# Antibody variants against Flowering locus T

The target was Flowering locus T, a mobile signal that promotes flowering in plants.

Target sequence: MPSTSRNPLVVGRVIGEVIDPFECSIPFRVSYGNREVNNGCELKPSQVVNQPRVTVGGDDLRNFYTLVLVDPDAPSPSNPNSREYLHWLVTDIPATTGASFGNEVVSYESPRPTMGIHRFVFVLFRQQYRQRVYAPGWRQNFNTREFAELYNLGLPAAAVFFNCQRETGSGGRTF

The binder was an antibody Fv, with heavy and light variable domains.

Starting sequences: VH: QVKLVQSGAEVKKPGASVKVSCKASGYTFTDYYIAWVRQAPGQGLEWIGEINAQDGETNYAQKFQGRATMTADTSTSTVYMELSSLRSEDTAVYYCARNAANFPVLRVWGQGTTVTVSS VL: DIQMTQSPSSLSASVGDRVTITCQASQDIGYYLNWYQQKPGKAPKLLIYYIEILRSGVPSRFSGSGSGTDYTFTISSLQPEDIATYYCQQHDYSGSTFGGGTKVEIK

Backbone model:
Amino acid sequence: MPSTSRNPLVVGRVIGEVIDPFECSIPFRVSYGNREVNNGCELKPSQVVNQPRVTVGGDDLRNFYTLVLVDPDAPSPSNPNSREYLHWLVTDIPATTGASFGNEVVSYESPRPTMGIHRFVFVLFRQQYRQRVYAPGWRQNFNTREFAELYNLGLPAAAVFFNCQRETGSGGRTF
Amino acid sequence: QVKLVQSGAEVKKPGASVKVSCKASGYTFTDYYIAWVRQAPGQGLEWIGEINAQDGETNYAQKFQGRATMTADTSTSTVYMELSSLRSEDTAVYYCARNAANFPVLRVWGQGTTVTVSS
Amino acid sequence: DIQMTQSPSSLSASVGDRVTITCQASQDIGYYLNWYQQKPGKAPKLLIYYIEILRSGVPSRFSGSGSGTDYTFTISSLQPEDIATYYCQQHDYSGSTFGGGTKVEIK
């Protein structure tokens, strides 16, 4: 069996349900405060309220990237009628920079799952050229594969996901 | 390979109904809508409606409201379009085509099904 | 339902000519305006979507433009393989409408 069977994106069904198999081609980091997102890690809604720091590697500023953040489990994993829910869309991110240097087409909406454990998936695509990207009419039913096809983005250059579920109680601990 | 394969030609009398199928393959059936578009001989394209394969929700053009009925069978990845109370002006080639809710662009089309309504 | 008025209904042009087809919507539409090519006996083929975006593999001689109610499809230098009927299509929340089509022939 090839080593791809141990790929966290495959195990987490991100490959299959959101994107097709791909080879990672660029360093890609996502951090909420001091916490870096590693595939399959758990983050609480209170930890992801504000948009994360995103860093895109590479060595040629003329290469541009598109970033999406989607929830394939909205409104719940057992009945995901809104699959995929679009949480963030940033285009024209230059290689060697991050999301703050891109064009924010759809603003960051913090993950707030109400039922079940949701996957929140960052997908980074290499653009073949600059083109206008229109904000979709709504966040529900985004369909990352169709988006990538229509904008000629090809397979992902990188992806990472975290798991998130509703926090119980009064909203956590106070220092 | 994304593919839509439609059922064969039909000949019907006025007043009858016809049910055309569209079988999808090569993609996750429930992630997309299927639209139906018809074209009478020598005429343009006419949008009939669409169905969300996930939950069966439909949206019909006003002209077809009450006569067209679309259903989806997720176990066979097949959409059906039934048109009732047929008239001679319903003679056309009927196409299914795929679009996504948030990206209403008909990239993939079936081969078409000819429906002939004659007395 | 939104009405789409496409003109002309047919045209003849020589190879190399610039061809222009227009669509007018009955009201302002967003950016969901697409253009399709259809050859006899075949299903329609998407060429341009969202007013101006060329589908991958579509030759650069095809272009689209417009806003509001007025939209234009252009073939900058007509080729023999471009003989077809061309349709605009709008899609909004309530449904979709095609223009009446433009048959393009070679003189």
């Amino acid at each position: 069996m090839p080593s791809t069977s141990r790929n966290p994106l495959v195990v987490g069904r991100v490959i299959g349900e959101v994107i097709d198999p791909f080879e990672c081609s660029i360093p890609f980091r996502v951090s909420y405060g001091n916490r870096e997102v590693n595939n399959g890690c758990e983050l609480k809604p209170s930890q992801v309220v504000n948009q994360p720091r995103v860093t895109v590697g590479g060595d040629d500023l003329r290469n541009f990237y598109t970033l999406v953040l989607v929830d394939p489990d909205a409104p719940s994993p057992s009945n995901p009628n809104s699959r995929e829910y679009l949480h963030w869309l940033v285009t024209d991110i230059p290689a060697t920079t991050g999301a703050s240097f891109g064009n924010e087409v759809v603003s960051y909406e913090s993950p707030r799952p109400t039922m079940g454990i949701h996957r929140f998936v960052f997908v980074l695509f290499r653009q073949q050229y600059r083109q206008r990207v229109y904000a979709p009419g709504w966040r529900q039913n985004f369909n990352t594969r169709e988006f990538a096809e229509l904008y000629n983005l090809g397979l992902p250059a990188a992806a990472v996901f975290f798991n998130c579920q509703r926090e119980t109680g009064s909203g956590g601990r106070t220092f | 390979q994304v593919k839509l394969v439609q059922s064969g030609a039909e000949v019907k009398k006025p007043g009858a109904s016809v049910k055309v199928s569209c079988k999808a393959s090569g993609y996750t059936f429930t992630d997309y809508y299927i639209a139906w578009v018809r074209q009478a001989p020598g005429q343009g394209l006419e949008w009939i409606g669409e169905i969300n394969a996930q939950d069966g929700e439909t949206n019909y053009a006003q002209k077809f409201q009450g006569r067209a009925t679309m259903t989806a069978d997720t176990s066979t990845s097949t959409v059906y379009m039934e048109l009732s109370s047929l008239r001679s002006e319903d003679t056309a080639v009927y196409y299914c085509a795929r679009n996504a809710a948030n990206f209403p662009v008909l990239r993939v089309w079936g081969q078409g099904t000819t429906v002939t309504v004659s007395s | 339902d939104i009405q789409m008025t496409q003109s002309p209904s047919s045209l003849s042009a020589s190879v190399g000519d610039r061809v222009t087809i227009t669509c007018q919507a009955s009201q302002d539409i967003g950016y969901y305006l697409n253009w399709y090519q259809q050859k006899p006996g075949k299903a329609p083929k998407l060429l341009i979507y969202y007013i101006e975006i060329l589908r991958s593999g579509v030759p650069s001689r095809f272009s689209g433009s417009g806003s509001g109610t007025d939209y234009t499809f252009t073939i900058s230098s007509l080729q023999p393989e471009d003989i077809a009927t061309y349709y605009c299509q709008q899609h909004d929340y309530s449904g979709s409408t095609f223009g009446g089509g433009t048959k393009v022939e070679i003189k």

The site comprised a helix bearing Glu146, Phe147, Glu149, Leu150 and Tyr151, loop residues between Arg132 and Asn143, and nearby Asn81, Arg83 and Asn152. Numbering is sequential along each chain, without an antibody numbering scheme. Residues marked heavy or light belong to the antibody, and all others to the target.

All structures and binding outcomes here were computed, and none was measured. Each variant was compared with the template, the best design up to that point.

## Variant 1

Heavy Thr28Phe + Gln54Met + Ala100Asn + Phe103Ser sharply reduced predicted binding. In the template, heavy Phe103 of CDR-H3 lay against Phe142, Glu146, Phe147 and Leu150, a largely hydrophobic patch that a small, polar serine would cover poorly. Heavy Gln54 had hydrogen-bonded to the Pro80 backbone, which methionine's side chain cannot do, and heavy Ala100 had sat against Asn143 and Glu146. The variant could not be placed reliably, leaving the cause uncertain.

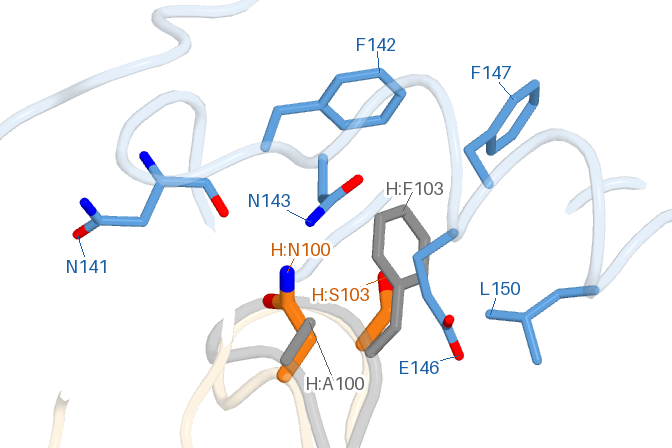
Heavy Phe103Ser and Ala100Asn near Phe142, Asn143, Glu146, Phe147 and Leu150, with old side chains gray, new ones orange and target residues blue. Here and below, any dashes link polar atoms that lie close in one sampled model; the text follows the consensus of the predictions, so the two can differ.

## Variant 2

With heavy Phe103Leu + light Tyr50Arg + light Tyr93Ala, predicted affinity was much lower. No dependable complex emerged. Leucine kept heavy position 103 hydrophobic but lacked the broad ring, while arginine put a charge where light Tyr50 of CDR-L2 had rested against Tyr134 and Tyr151. Either could have mattered. Light Tyr93 had only grazed Trp138.

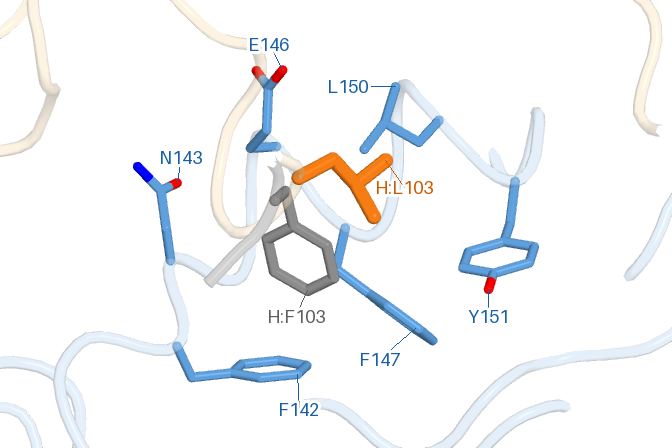
Heavy Phe103Leu near Phe142, Phe147 and Leu150, with the variant laid onto the template's pose.

## Variant 3

Heavy Tyr32Leu alone greatly reduced predicted binding. This CDR-H1 tyrosine had packed against Asn143 and Glu146, and without it the binding orientation was uncertain. Leucine has neither a flat ring nor a hydroxyl, so hydrophobic bulk alone apparently did not suit this polar spot.

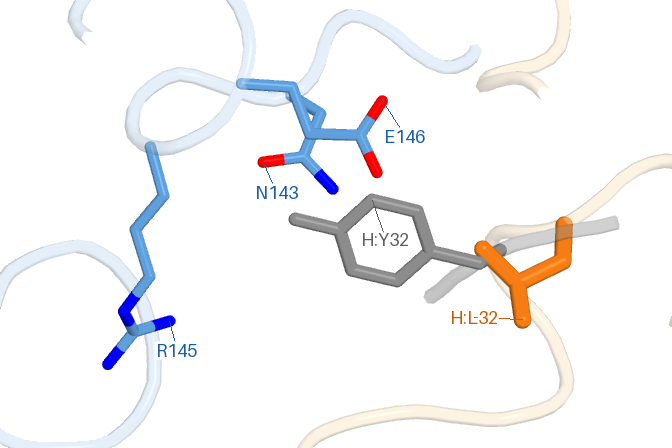
Heavy Tyr32Leu beside Asn143, Arg145 and Glu146.

## Variant 4

For heavy Phe103Tyr + light Tyr50Asp + light Ser56Tyr, predicted affinity fell steeply. Heavy Tyr103 still met Phe142, Phe147 and Leu150 but lost Glu146, and its hydroxyl may have been unwelcome in that greasy patch. Light Asp50 stayed against Tyr134 and traded packing on Tyr151 for a hydrogen bond. Light position 56 only brushed Asn152 with either residue.

Two hydrogen bonds appeared elsewhere, to Tyr151 and Asn152, while heavy Asn102 lost its bond to Gly137 and heavy Arg107 its packing on Leu150. The new polar contacts apparently did not compensate.

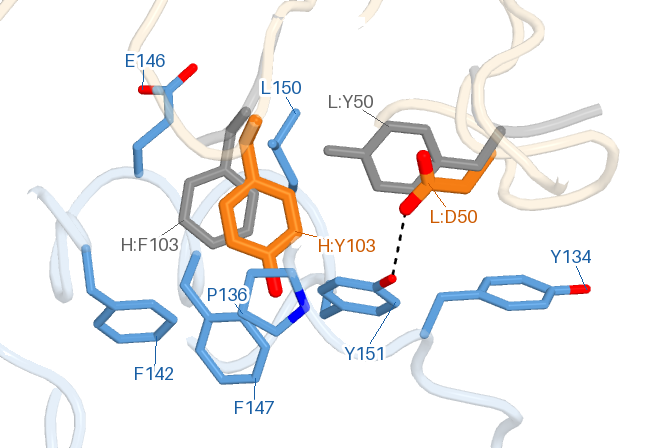
Heavy Phe103Tyr and light Tyr50Asp among Tyr134, Phe142, Phe147, Leu150 and Tyr151.

## Variant 5

Heavy Asn102Lys + heavy Phe103Ile + light Tyr31His gave far lower predicted affinity. Heavy Asn102 had hydrogen-bonded to the backbone of Gly137, Trp138 and Gln140, a task suited to a short amide and probably not to a long lysine. Isoleucine removed the neighbouring aromatic ring. Light Tyr31 had contacted Tyr134 and the Ala135 backbone. Without a trustworthy model of the complex, these effects could not be separated.

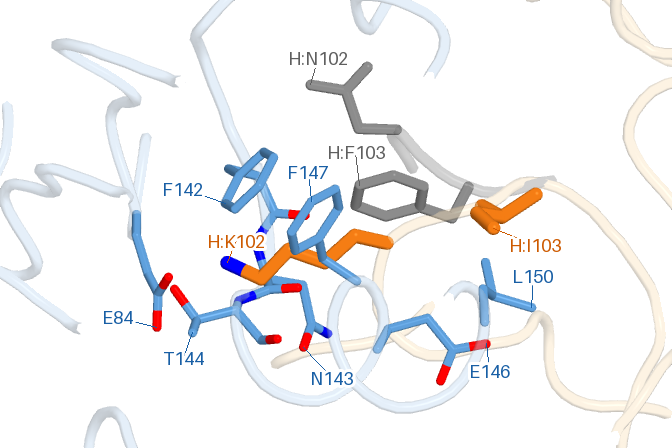
Heavy Asn102Lys and Phe103Ile near Phe142, Asn143 and Phe147, with the variant superimposed on the template's pose.

## Variant 6

After heavy Arg98Tyr + heavy Ala100Leu + light Ile53Pro, predicted binding was severely reduced. Tyrosine could not reproduce the salt bridge from heavy Arg98 to Glu146, and leucine may have crowded the space heavy Ala100 occupied beside it. Proline could have distorted CDR-L2, where light Ile53 had leaned on Tyr151. These remained inferences, since the variant had no well-defined placement.

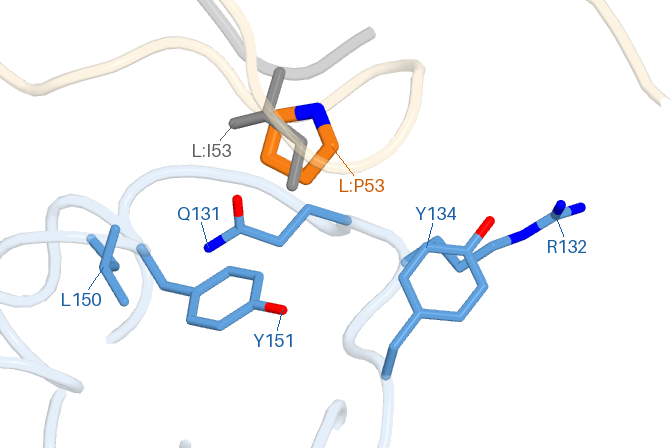
Light Ile53Pro near Tyr134, Leu150 and Tyr151.

## Variant 7

Heavy Tyr32Asn lowered predicted affinity by a wide margin. Again, no reliable complex was obtained. Asparagine is polar but much shorter than tyrosine. Together with the leucine result, this suggested that contact with Asn143 and Glu146 depended on the ring's shape or the hydroxyl's reach.

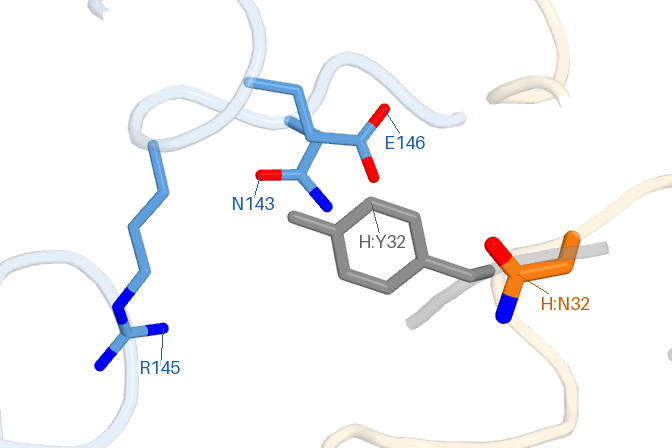
Heavy Tyr32Asn next to Asn143, Arg145 and Glu146.

## Variant 8

Light Glu52Asp improved predicted binding. The CDR-L2 glutamate had made only glancing contact with Arg132 and Tyr134, whereas aspartate formed a salt bridge with Arg132. The charge was the same, so the shorter side chain probably positioned it better. The gain came despite light Tyr50 losing its packing on Tyr151. This variant became the template.

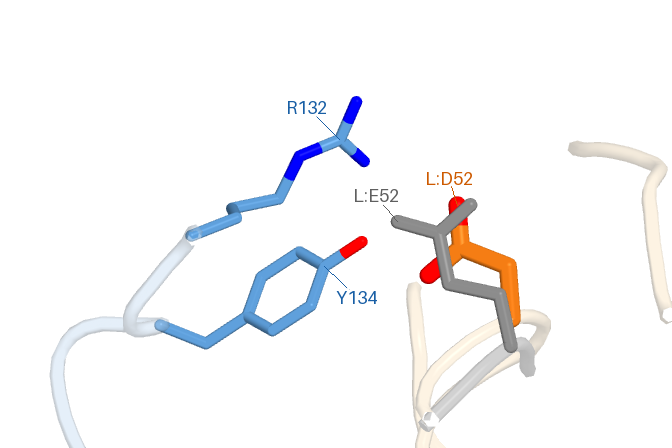
Light Glu52Asp with Arg132 and Tyr134.

## Variant 9

With heavy Ala101Lys + heavy Leu106Phe + light Tyr31His, predicted affinity was higher. Heavy Ala101 had scarcely reached Trp138 and Asn141, but the longer lysine packed against Asn141. Heavy position 106 made no consistent target contact before or after. Light His31 of CDR-L1 kept a ring against Tyr134 but gave up the hydrogen bond to Ala135.

Elsewhere, heavy Gln54 settled against Asn81 and heavy Tyr32 lost its packing on Glu146. The lysine contact was a plausible contributor, though no substitution was isolated. All three were carried into the template.

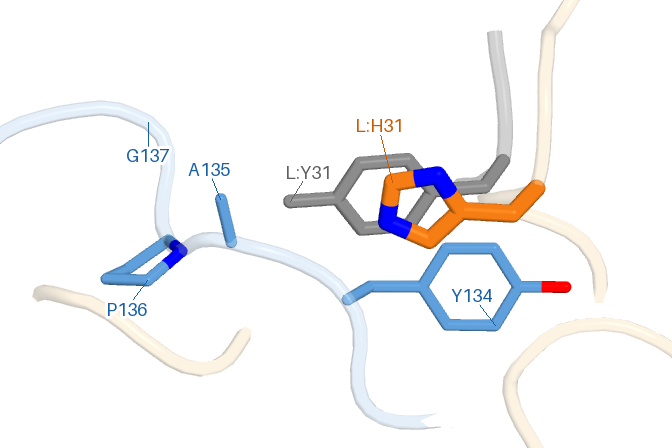
Light Tyr31His beside Tyr134, Ala135, Pro136 and Gly137.

## Variant 10

Heavy Arg98Ile + heavy Arg107Pro + light Tyr93Trp caused a large drop in predicted affinity. Both arginines had formed salt bridges with the helix, heavy Arg98 to Glu146 and heavy Arg107 to Glu146 and Glu149. Their neutral replacements could supply none. Tryptophan also altered CDR-L3, where light Tyr93 by now lay against Gly137 and Trp138 and hydrogen-bonded to the Gly137 backbone. The variant's placement was unresolved, but lost charge pairing was a likely factor.

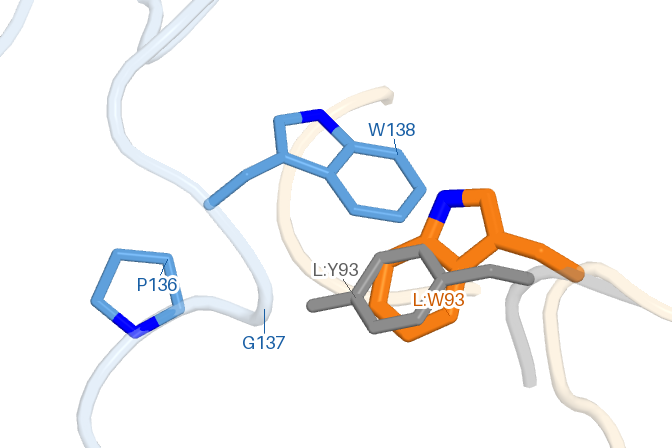
Light Tyr93Trp near Pro136, Gly137 and Trp138, with the variant overlaid on the template's pose.

## Variant 11

For heavy Tyr32Arg + heavy Arg107Asn + light Tyr50Phe + light Tyr93Phe, predicted binding was greatly reduced. Heavy Asn107 hardly reached the two glutamates that arginine had bridged, and no longer packed on Leu150. Heavy Arg32 formed a salt bridge with Glu146, replacing tyrosine's hydrogen bonds to Asn143 and Glu146. Light Phe93 kept its packing but lost the bond to Gly137, while light Phe50 added contact with Tyr151. Extra packing and a relocated positive charge seemingly could not replace the original polar network.

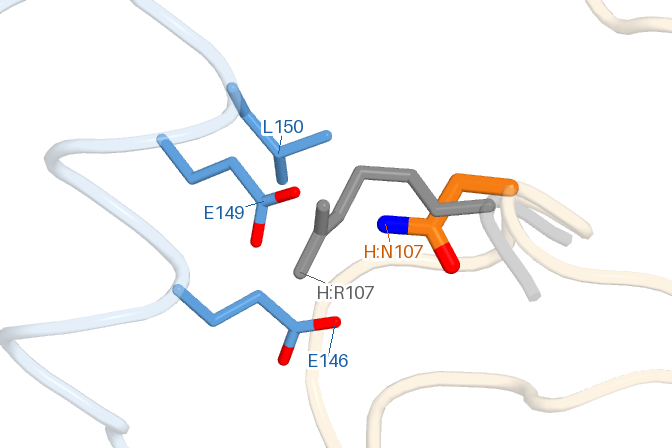
Heavy Arg107Asn facing Glu146, Glu149 and Leu150.

## Variant 12

Heavy Thr30Leu + Tyr33Leu + Ala53Pro + Gln54Glu raised predicted affinity. Heavy Glu54 of CDR-H2 kept the contact with Asn81 and added a salt bridge to Arg83, which the unchanged heavy Asp31 now also bridged. Heavy Leu30 came just within reach of Arg83, and heavy positions 33 and 53 still lacked persistent target contacts. Two acids around one arginine offered the simplest explanation, although the other substitutions may have shaped the loops. All four entered the template.

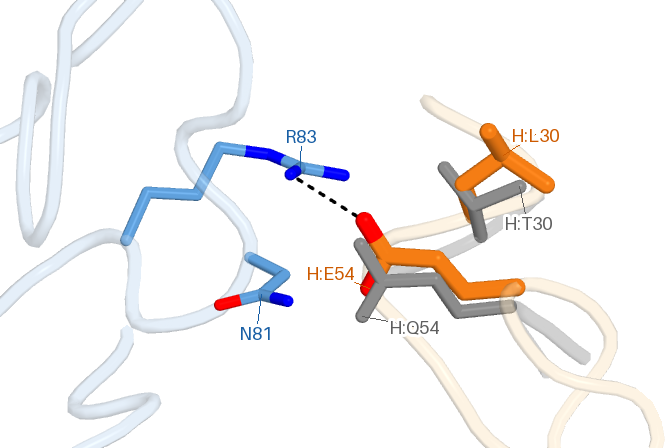
Heavy Gln54Glu and Thr30Leu near Asn81 and Arg83.

## Variant 13

With heavy Leu33Phe + heavy Lys101Pro + heavy Asn102Ser + light His31Tyr, predicted affinity was far lower. Heavy Ser102 kept the hydrogen bond to the Gln140 backbone but lost that to Trp138. Heavy Pro101 still touched Asn141, heavy Phe33 made no lasting target contact, and light Tyr31 regained its bond to Ala135. Both salt bridges to Arg83 disappeared although the acids remained, suggesting that nearby changes had shifted the heavy loops.

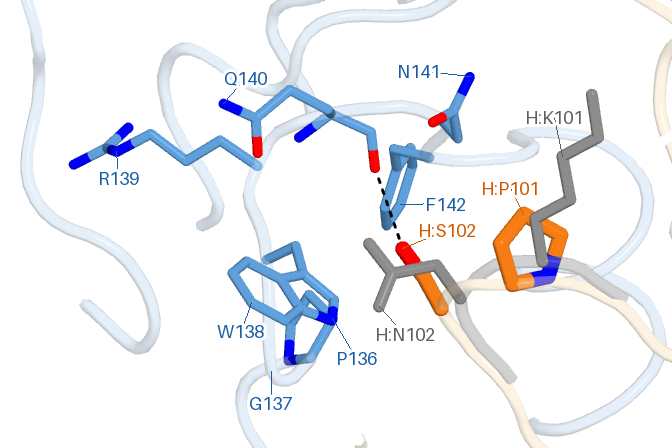
Heavy Asn102Ser and Lys101Pro along the target loop from Pro136 to Phe142.

## Variant 14

Heavy Leu30Gly + heavy Asp31Lys + heavy Arg98Gly + light Tyr50Asp reduced predicted binding. Heavy Lys31 hydrogen-bonded to Asn141 and the backbones of Asn81 and Arg83, but both salt bridges to Arg83 were lost. Heavy Gly30 and Gly98 made no sustained target contacts, the latter forfeiting the bridge to Glu146. Light Asp50 again hydrogen-bonded to Tyr151, and light Arg55 replaced heavy Arg107 as the salt-bridge partner of Glu149. The lost charge pairs probably outweighed these gains.

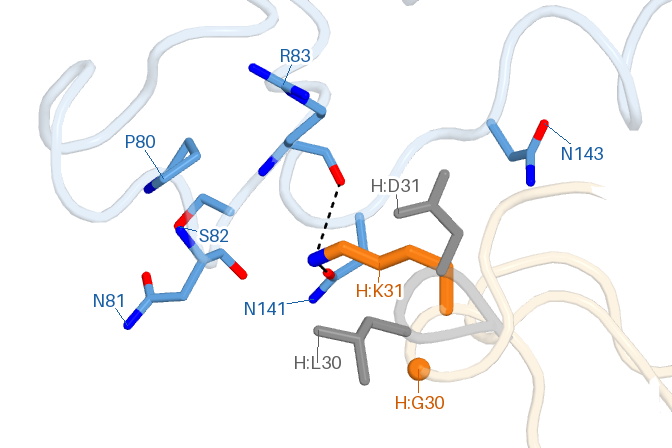
Heavy Asp31Lys and Leu30Gly near Asn81, Arg83, Asn141 and Asn143.

## The final design

Variant 12 was the best overall, with a confidently modelled interface and much higher predicted affinity than the starting antibody. It carried heavy Thr30Leu + Tyr33Leu + Ala53Pro + Gln54Glu + Ala101Lys + Leu106Phe and light Tyr31His + Glu52Asp.

Final sequences: VH: QVKLVQSGAEVKKPGASVKVSCKASGYTFLDYLIAWVRQAPGQGLEWIGEINPEDGETNYAQKFQGRATMTADTSTSTVYMELSSLRSEDTAVYYCARNAKNFPVFRVWGQGTTVTVSS VL: DIQMTQSPSSLSASVGDRVTITCQASQDIGHYLNWYQQKPGKAPKLLIYYIDILRSGVPSRFSGSGSGTDYTFTISSLQPEDIATYYCQQHDYSGSTFGGGTKVEIK

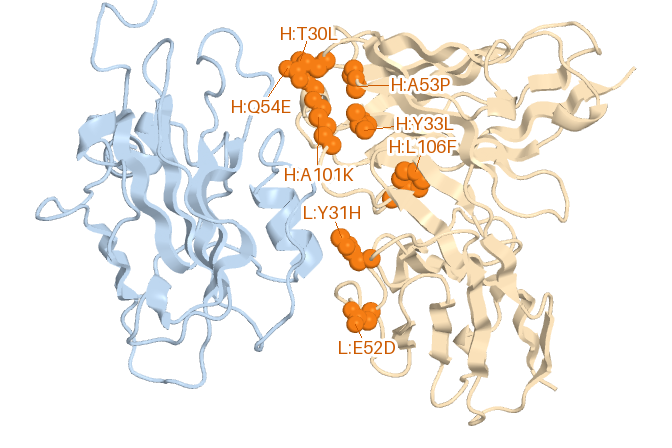
The final complex, with the target pale blue, the antibody pale orange and side chains that differ from the start as orange spheres.

## What the target wants

The predictions favored matching charges at three places: heavy Arg98 and Arg107 against the helix glutamates, heavy Asp31 and Glu54 around Arg83, and a short aspartate at light position 52 for Arg132.

They also favored phenylalanine at heavy position 103 over Phe142, Phe147 and Leu150, tyrosine at heavy position 32 beside Asn143 and Glu146, and asparagine at heavy position 102 for the loop backbone. Light His31, Tyr49, Tyr50, Ile53 and Tyr93 supplied packing around Tyr134, Trp138, Leu150 and Tyr151, and heavy Lys101 reached Asn141.

The changes to avoid, according to the predictions, were replacing heavy Tyr32 or Phe103, altering heavy Asn102, and removing the paired charges. Only heavy Tyr32 and light Asp52 were supported by single substitutions, so the other preferences were inferred from combined changes and modelled contacts.